Mutating an antibody Fv against a DUF3850 domain-containing protein

The target is a DUF3850 domain-containing protein from Gammaproteobacteria.

Target sequence: MKKHELKIDSILYKAVRTGVKTAEIRKDDRNYQVGDILIFSPVDNLTQKSVSPDFCCREVTHKLDGGQYGIEKGYCLLSMKNI

Starting Fv, numbered sequentially along each chain: VH: QVQLVQSGAEVKKPGSSVKVSCKASGGIFILQAISWVRQAPGQGLEWMGWIILVLDRTNYAQKFQGRVIITADESSNTAYMELNSLKSEDTAVYYCAKGRPNDDGLNVISLDRALGIWGQGTMVTVSS VL: DIVLTQTPLSLPVSLGDQASISCRSSQSLLESYGSIEFHWYLQKPGQSPKLLIYKVSNRASGVPDRFSGSGSGTDFTLKISRVEAEDLGVYFCSQTSHDDTITFGAGTKLELK

Here is the predicted structure of the unmutated complex.
Amino acid sequence: MKKHELKIDSILYKAVRTGVKTAEIRKDDRNYQVGDILIFSPVDNLTQKSVSPDFCCREVTHKLDGGQYGIEKGYCLLSMKNI
Amino acid sequence: QVQLVQSGAEVKKPGSSVKVSCKASGGIFILQAISWVRQAPGQGLEWMGWIILVLDRTNYAQKFQGRVIITADESSNTAYMELNSLKSEDTAVYYCAKGRPNDDGLNVISLDRALGIWGQGTMVTVSS
Amino acid sequence: DIVLTQTPLSLPVSLGDQASISCRSSQSLLESYGSIEFHWYLQKPGQSPKLLIYKVSNRASGVPDRFSGSGSGTDFTLKISRVEAEDLGVYFCSQTSHDDTITFGAGTKLELK
């Protein structure tokens, strides 16, 4: 089980935090695996500065490799659930 | 409701070490941040450090750097504070504490730094 | 190196009095994510500290509305509109630095005349 600290746009963080957003698309530069923990920190997308000291955590339940279904090769779609 | 229950009082000799436990009940333990605060008899509060469990990350007050070790065991829902090279001025009540309960988000860890939930305290007496 | 200076260190009162406790920081406390990390705690005799007010003015759960907090910059105040016996004890102010360290004021003992 790996733990991945990820910056996320604050608007999208709110969707993750409230349970509305249950999937995440990322460049697969971290070798995400099922069972890994995603740790989201909200930032202003333009400045990349943190907008809150809070963070939320999700467990990866499924990984779809890119190069299919309109997802660029080298990216992946991560399905996630509450821990 | 989350509760923090600490280990019992200890009497220690100078130069020894003490390890105080803080068992959390309720909530999801890995999502907690636990601080340690001490209070010498008749004195004020002194923050020693904290651990963010999901990050396995610690931060210590400069005064205690090199003498304090804060750890956690997820299997027992227990945080620990170990203080080494004890001196008589380390005689104090040691508290574990955590932030306010999370409210309207799913698996949100709030680092609002306000300590909303406190353990009952553990008296550590250092004497010859 | 933020030092919090509380005044007074001892505050004798009669039940029913208004009480006011001041806390001054050695540096202006900066907003962090739209709020100031400045808090008040009450420690009653023989008990653990309890969070009273968080982020300057927000009452913690179960804290009566006779408690109010205010302030900005270097000057912060806790007010009790009508002191009750259960309010007696030592009040501590607290701040969190940008490096996530916490410091406390020395305390103000609220006690009967």

All structures and outcomes here come from a computational model, and none has been checked by experiment.

Candidate 1 puts heavy-chain N107W into the starting Fv, the initial template, and is far less likely to bind, by the model. In the template, this CDR-H3 asparagine shares a backbone hydrogen bond with target C57, rests against target N82 and hydrogen bonds to the backbone of target I83. With tryptophan, the model cannot place the antibody reliably. The large ring probably does not fit a site suited to a small polar amide, and N107 stays.

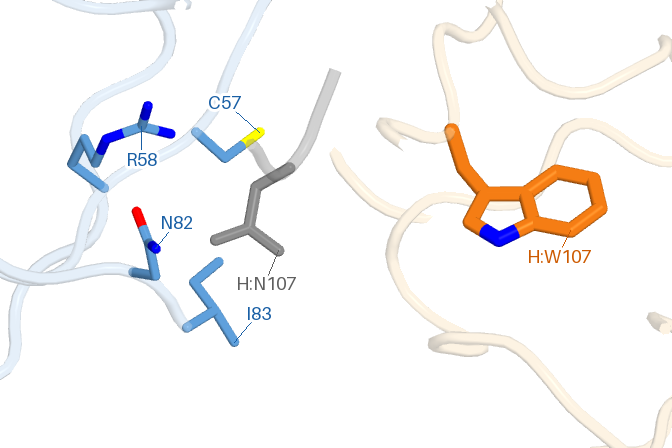
Heavy-chain N107W overlaid on the template's pose, with the old side chain in gray, the new one in orange and target C57, R58, N82 and I83 in blue. These views use one predicted model apiece and draw its polar contacts as dashes; the discussion ignores those that don't recur across predictions.

Candidate 2, heavy-chain S110K, leaves predicted binding about the same. The CDR-H3 serine hydrogen bonds to target D54, while lysine lies against that aspartate and forms a salt bridge with it. The cost of desolvating and ordering a long charged side chain may cancel the attraction. The template keeps serine.

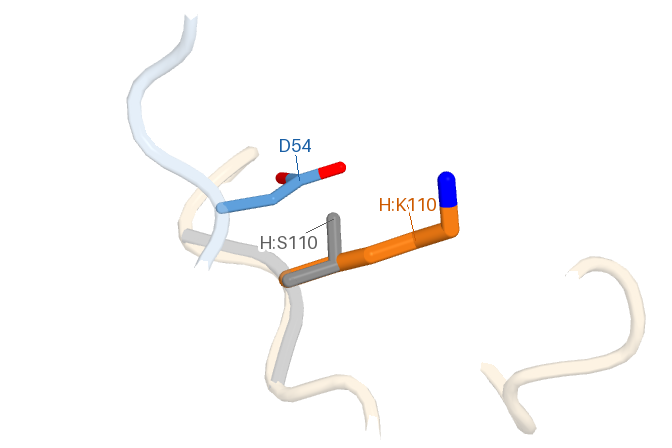
Heavy-chain S110K beside target D54.

Candidate 3 carries heavy-chain L106E and is about as likely to bind as the template, by the model. This CDR-H3 leucine touches target T18 and N82, and its backbone hydrogen bonds to target R58 and to the backbone of target R17. Glutamate holds no consistent contact with the target. The contacts do not explain why that loss costs so little, and the mutation is not kept.

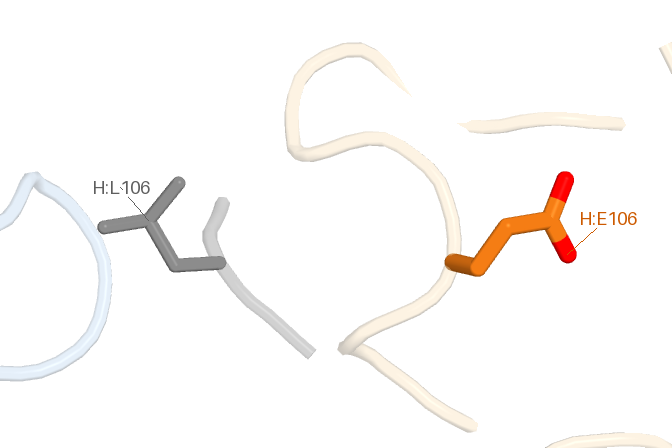
Heavy-chain L106E, with the earlier binder overlaid on the new pose and no target residue near enough to draw.

With heavy-chain R113A, candidate 4 shows no real change in predicted binding. The CDR-H3 arginine only grazes target P53, and alanine makes no lasting contact. The long side chain appears to contribute little here. The template is unchanged.

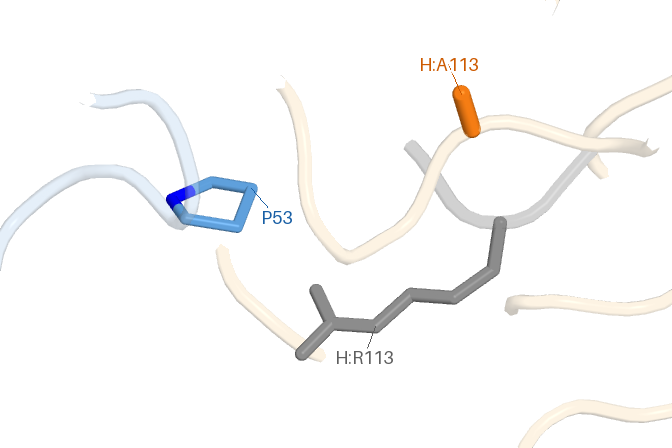
Heavy-chain R113A with target P53.

Candidate 5, heavy-chain L106Y, is predicted neither to boost nor to diminish binding. Tyrosine lies against target T18 and G19 and keeps the hydrogen bond from its backbone to target R58. It lacks leucine's backbone pairing with target R17 and its contact with target N82, so gains and losses may balance. Leucine stays in the template.

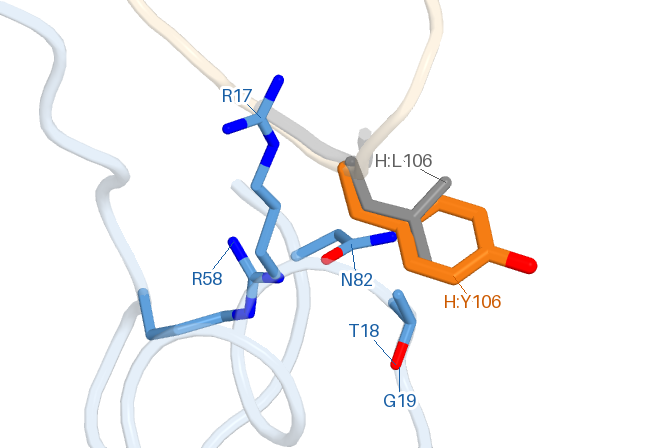
Heavy-chain L106Y among target R17, T18, G19, R58 and N82.

Light-chain Y33H, in candidate 6, makes little difference to modelled binding. The CDR-L1 tyrosine runs along the target loop from S50 to P53 and hydrogen bonds to target S50. The smaller histidine touches only target V51, forming a hydrogen bond to its backbone. Either polar ring seems adequate beside this loop, and the template retains tyrosine.

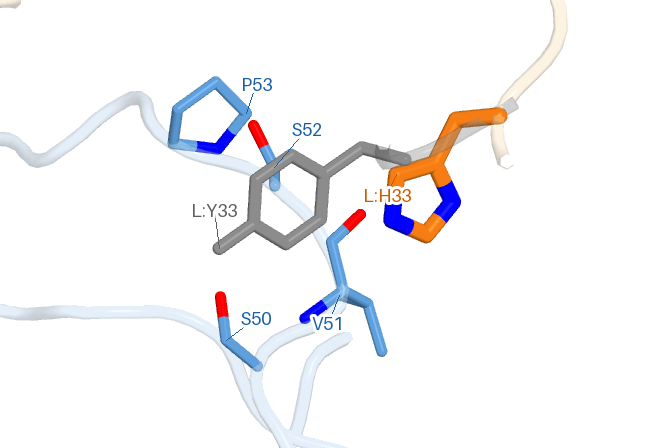
Light-chain Y33H alongside target S50, V51, S52 and P53.

Candidate 7 introduces heavy-chain I109P, which is predicted to diminish binding sharply. The CDR-H3 isoleucine sits against F55, in a target strand, and the two residues are hydrogen bonded backbone to backbone. With proline, no dependable bound arrangement emerges. Proline has no amide hydrogen to donate and restricts backbone angles, so it likely disrupts the pairing of CDR-H3 with that strand. The mutation is dropped.

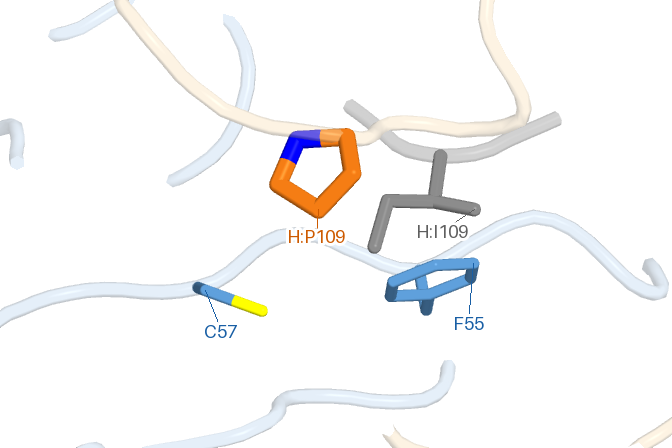
Heavy-chain I109P with target F55 and C57.

Candidate 8, heavy-chain G105R, comes out level with the template in predicted binding. The CDR-H3 glycine just brushes target R17, whereas arginine hydrogen bonds through its backbone to target N82. The new charged group finds no steady partner, which may be why it adds nothing. Glycine remains.

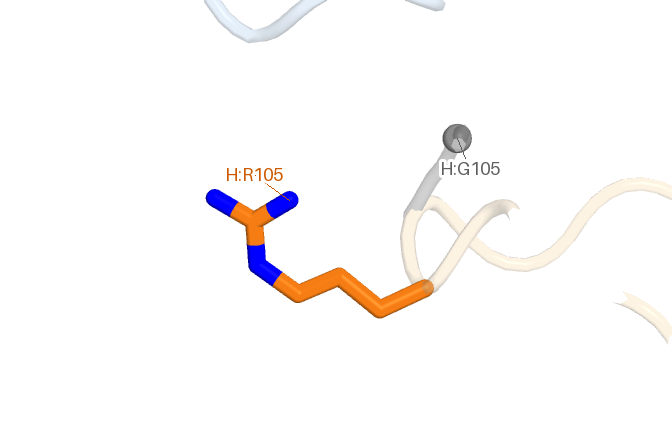
Heavy-chain G105R, with the earlier binder superposed on the new pose and no target residue in drawing range.

In candidate 9, heavy-chain L53M has no appreciable effect on predicted binding. Leucine and methionine at this CDR-H2 position both make only glancing contact with target K3. Exchanging similar hydrophobic side chains at the rim seems to be tolerated, and the template stays as it is.

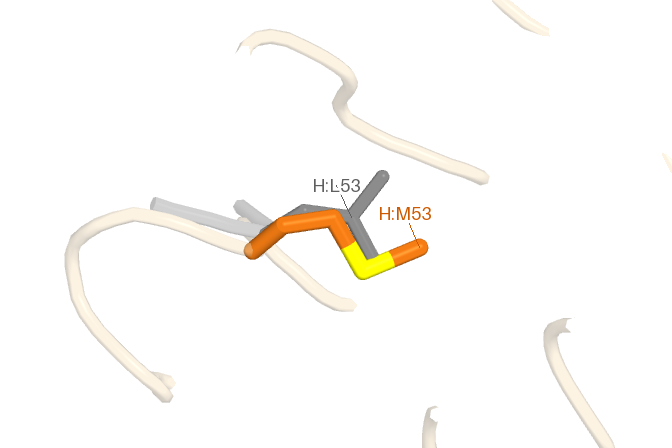
Heavy-chain L53M, with no target residue close enough to show.

Candidate 10, heavy-chain L53K, is less likely to bind, by the model. Lysine also just skims target K3, but neighboring heavy-chain V54 loses its contact with target F55. Since methionine is tolerated, charge is a likelier cause than length. A positive group near target K3 may push CDR-H2 off its hydrophobic seat. The template keeps leucine.

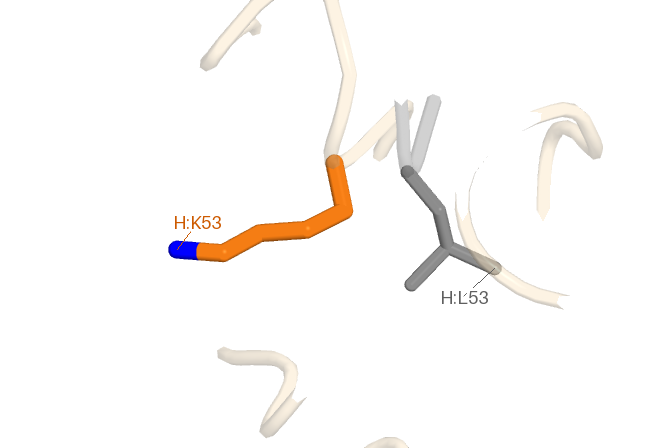
Heavy-chain L53K, with no target residue near enough to appear.

Candidate 11 carries heavy-chain N102A and is predicted to boost binding. The CDR-H3 asparagine has no stable contact with the target, and alanine only grazes target R17, so direct contacts do not account for the gain. A smaller side chain may let the loop settle more easily beside the target helix holding R17. This candidate becomes the template.

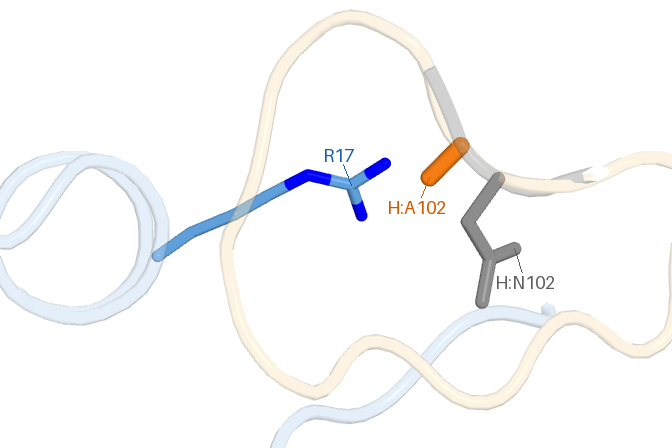
Heavy-chain N102A near target R17.

Candidate 12 adds heavy-chain N107A to the new template, and the model makes it less likely to bind. Asparagine pairs with the backbone of target C57, touches target N82 and I83, and hydrogen bonds to the I83 backbone. Alanine manages only a faint contact with target C56. Next door, heavy-chain L106 now leans on target R17 but loses its hydrogen bonds to target R17 and R58 and its contact with target N82. Both a larger and a smaller replacement fare worse, suggesting that the asparagine side chain holds this stretch of backbone in register. It is retained.

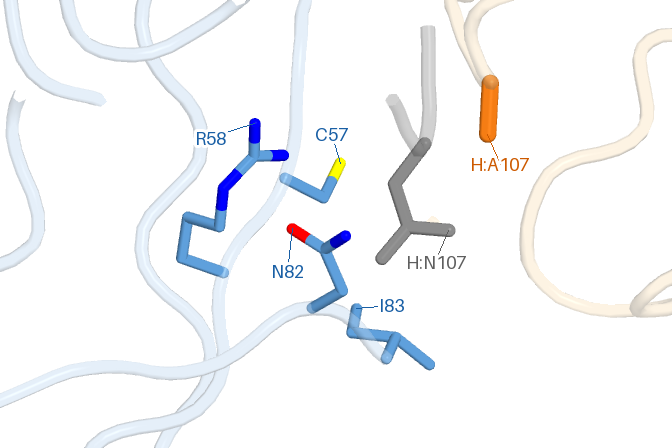
Heavy-chain N107A among target C57, R58, N82 and I83.

Light-chain E37Y makes candidate 13 more likely to bind, by the model. The CDR-L1 glutamate has no regular partner on the target, while tyrosine reaches target P53. Heavy-chain D104 also gains a hydrogen bond from its backbone to target R17. Aromatic rings stack well on proline, so the new packing plausibly helps, though removing the negative charge could contribute too. The mutation joins heavy-chain N102A in the template.

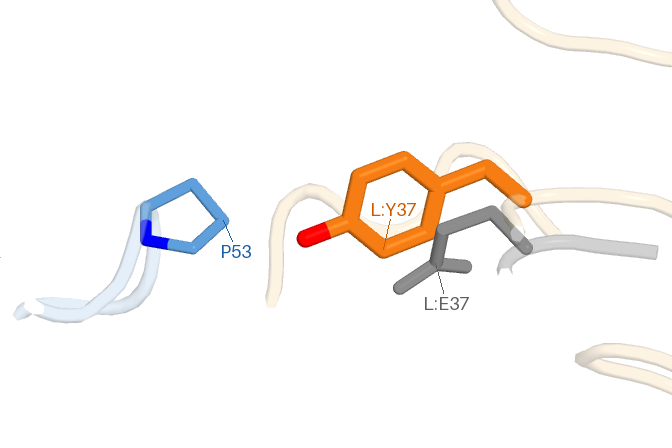
Light-chain E37Y beside target P53.

Candidate 14 revisits heavy-chain L106Y on this template, where it is predicted to boost binding. Tyrosine preserves leucine's backbone hydrogen bonds to target R17 and R58 and its contact with target N82, and it adds packing against target T18 and G19. In candidate 5 the same mutation trades some contacts for others, but here it only adds. The two mutations adopted since then may position the loop to receive the ring, although their separate roles in this are untested. The tyrosine is carried forward.

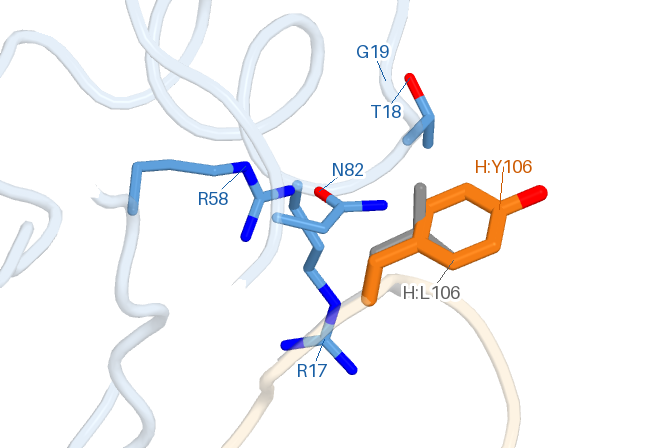
Heavy-chain L106Y with target R17, T18, G19, R58 and N82.

Candidate 15, heavy-chain L111E, is much less likely to bind, by the model. The CDR-H3 leucine nestles against target P53 and F55. Glutamate instead presses against target D54, bringing like charges together. Further along the loop, heavy-chain Y106 loses its hydrogen bonds to target R17 and R58, and heavy-chain N107 loses its backbone pairing with target C57. Lost hydrophobic contact and repulsion probably combine to unseat CDR-H3. The mutation is discarded.

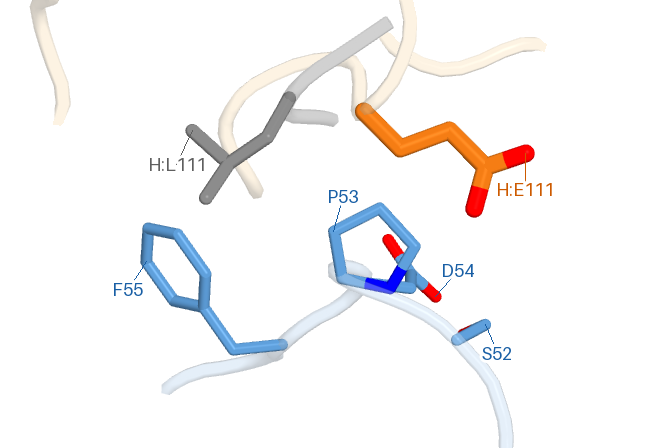
Heavy-chain L111E alongside target S52, P53, D54 and F55.

With heavy-chain A102L, candidate 16 roughly matches the template in predicted binding. Alanine's marginal contact with target R17 disappears, and leucine makes no steady contact of its own. Because the larger leucine does about as well, small size is unlikely to explain the gain from N102A. Removing the polar asparagine fits both results better. Alanine stays.

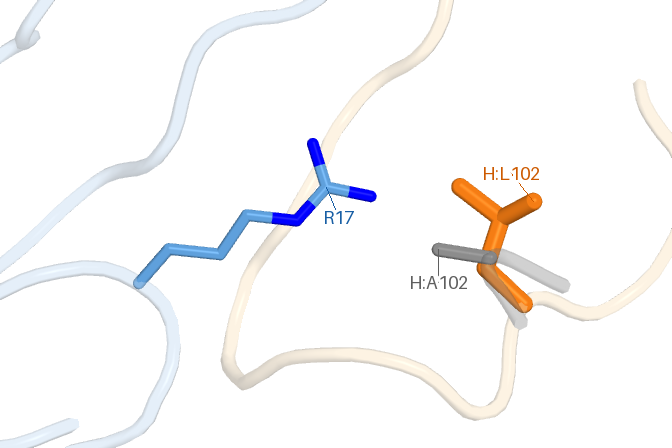
Heavy-chain A102L near target R17.

The best design overall is candidate 14, which combines heavy-chain N102A and L106Y with light-chain E37Y. By the model, it is far more likely to bind than the starting Fv, and its interface is predicted with confidence.

Final Fv: VH: QVQLVQSGAEVKKPGSSVKVSCKASGGIFILQAISWVRQAPGQGLEWMGWIILVLDRTNYAQKFQGRVIITADESSNTAYMELNSLKSEDTAVYYCAKGRPADDGYNVISLDRALGIWGQGTMVTVSS VL: DIVLTQTPLSLPVSLGDQASISCRSSQSLLESYGSIYFHWYLQKPGQSPKLLIYKVSNRASGVPDRFSGSGSGTDFTLKISRVEAEDLGVYFCSQTSHDDTITFGAGTKLELK

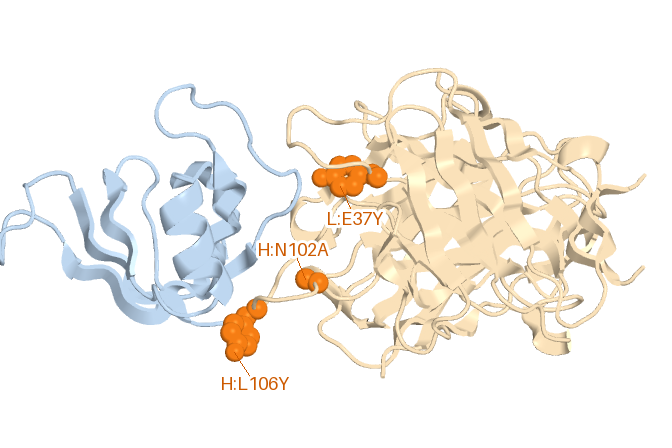
The whole final complex, with the target in pale blue, the binder in pale orange and the side chains that differ from the start as orange spheres.

Against this target, the predictions favor a CDR-H3 that pairs its backbone with the target strand at F55 and C57. Heavy-chain 107 does best as asparagine, which also engages the target's C-terminal residues. Heavy-chain 109 calls for a backbone free to hydrogen bond, with isoleucine supplying packing, and heavy-chain 111 for a hydrophobic side chain against target P53 and F55. Heavy-chain L31, V54 and L55 cover the nonpolar patch of target I39, F55 and C57, while heavy-chain R57 and D104 form salt bridges with target E5 and R17, respectively. None of those five positions is mutated here, so their importance is inferred from contacts alone.

Around this core, the model favors tyrosine at light-chain 37 against target P53 and a nonpolar residue at heavy-chain 102. With those in place, it also favors tyrosine at heavy-chain 106 over target T18 and G19. Added positive charge at heavy-chain 105 or 110 brings no predicted benefit, even when a salt bridge forms. The changes to avoid are tryptophan or alanine at heavy-chain 107, proline at heavy-chain 109, and charges that meet their like on the target, namely glutamate at heavy-chain 111 beside target D54 and lysine at heavy-chain 53 near target K3.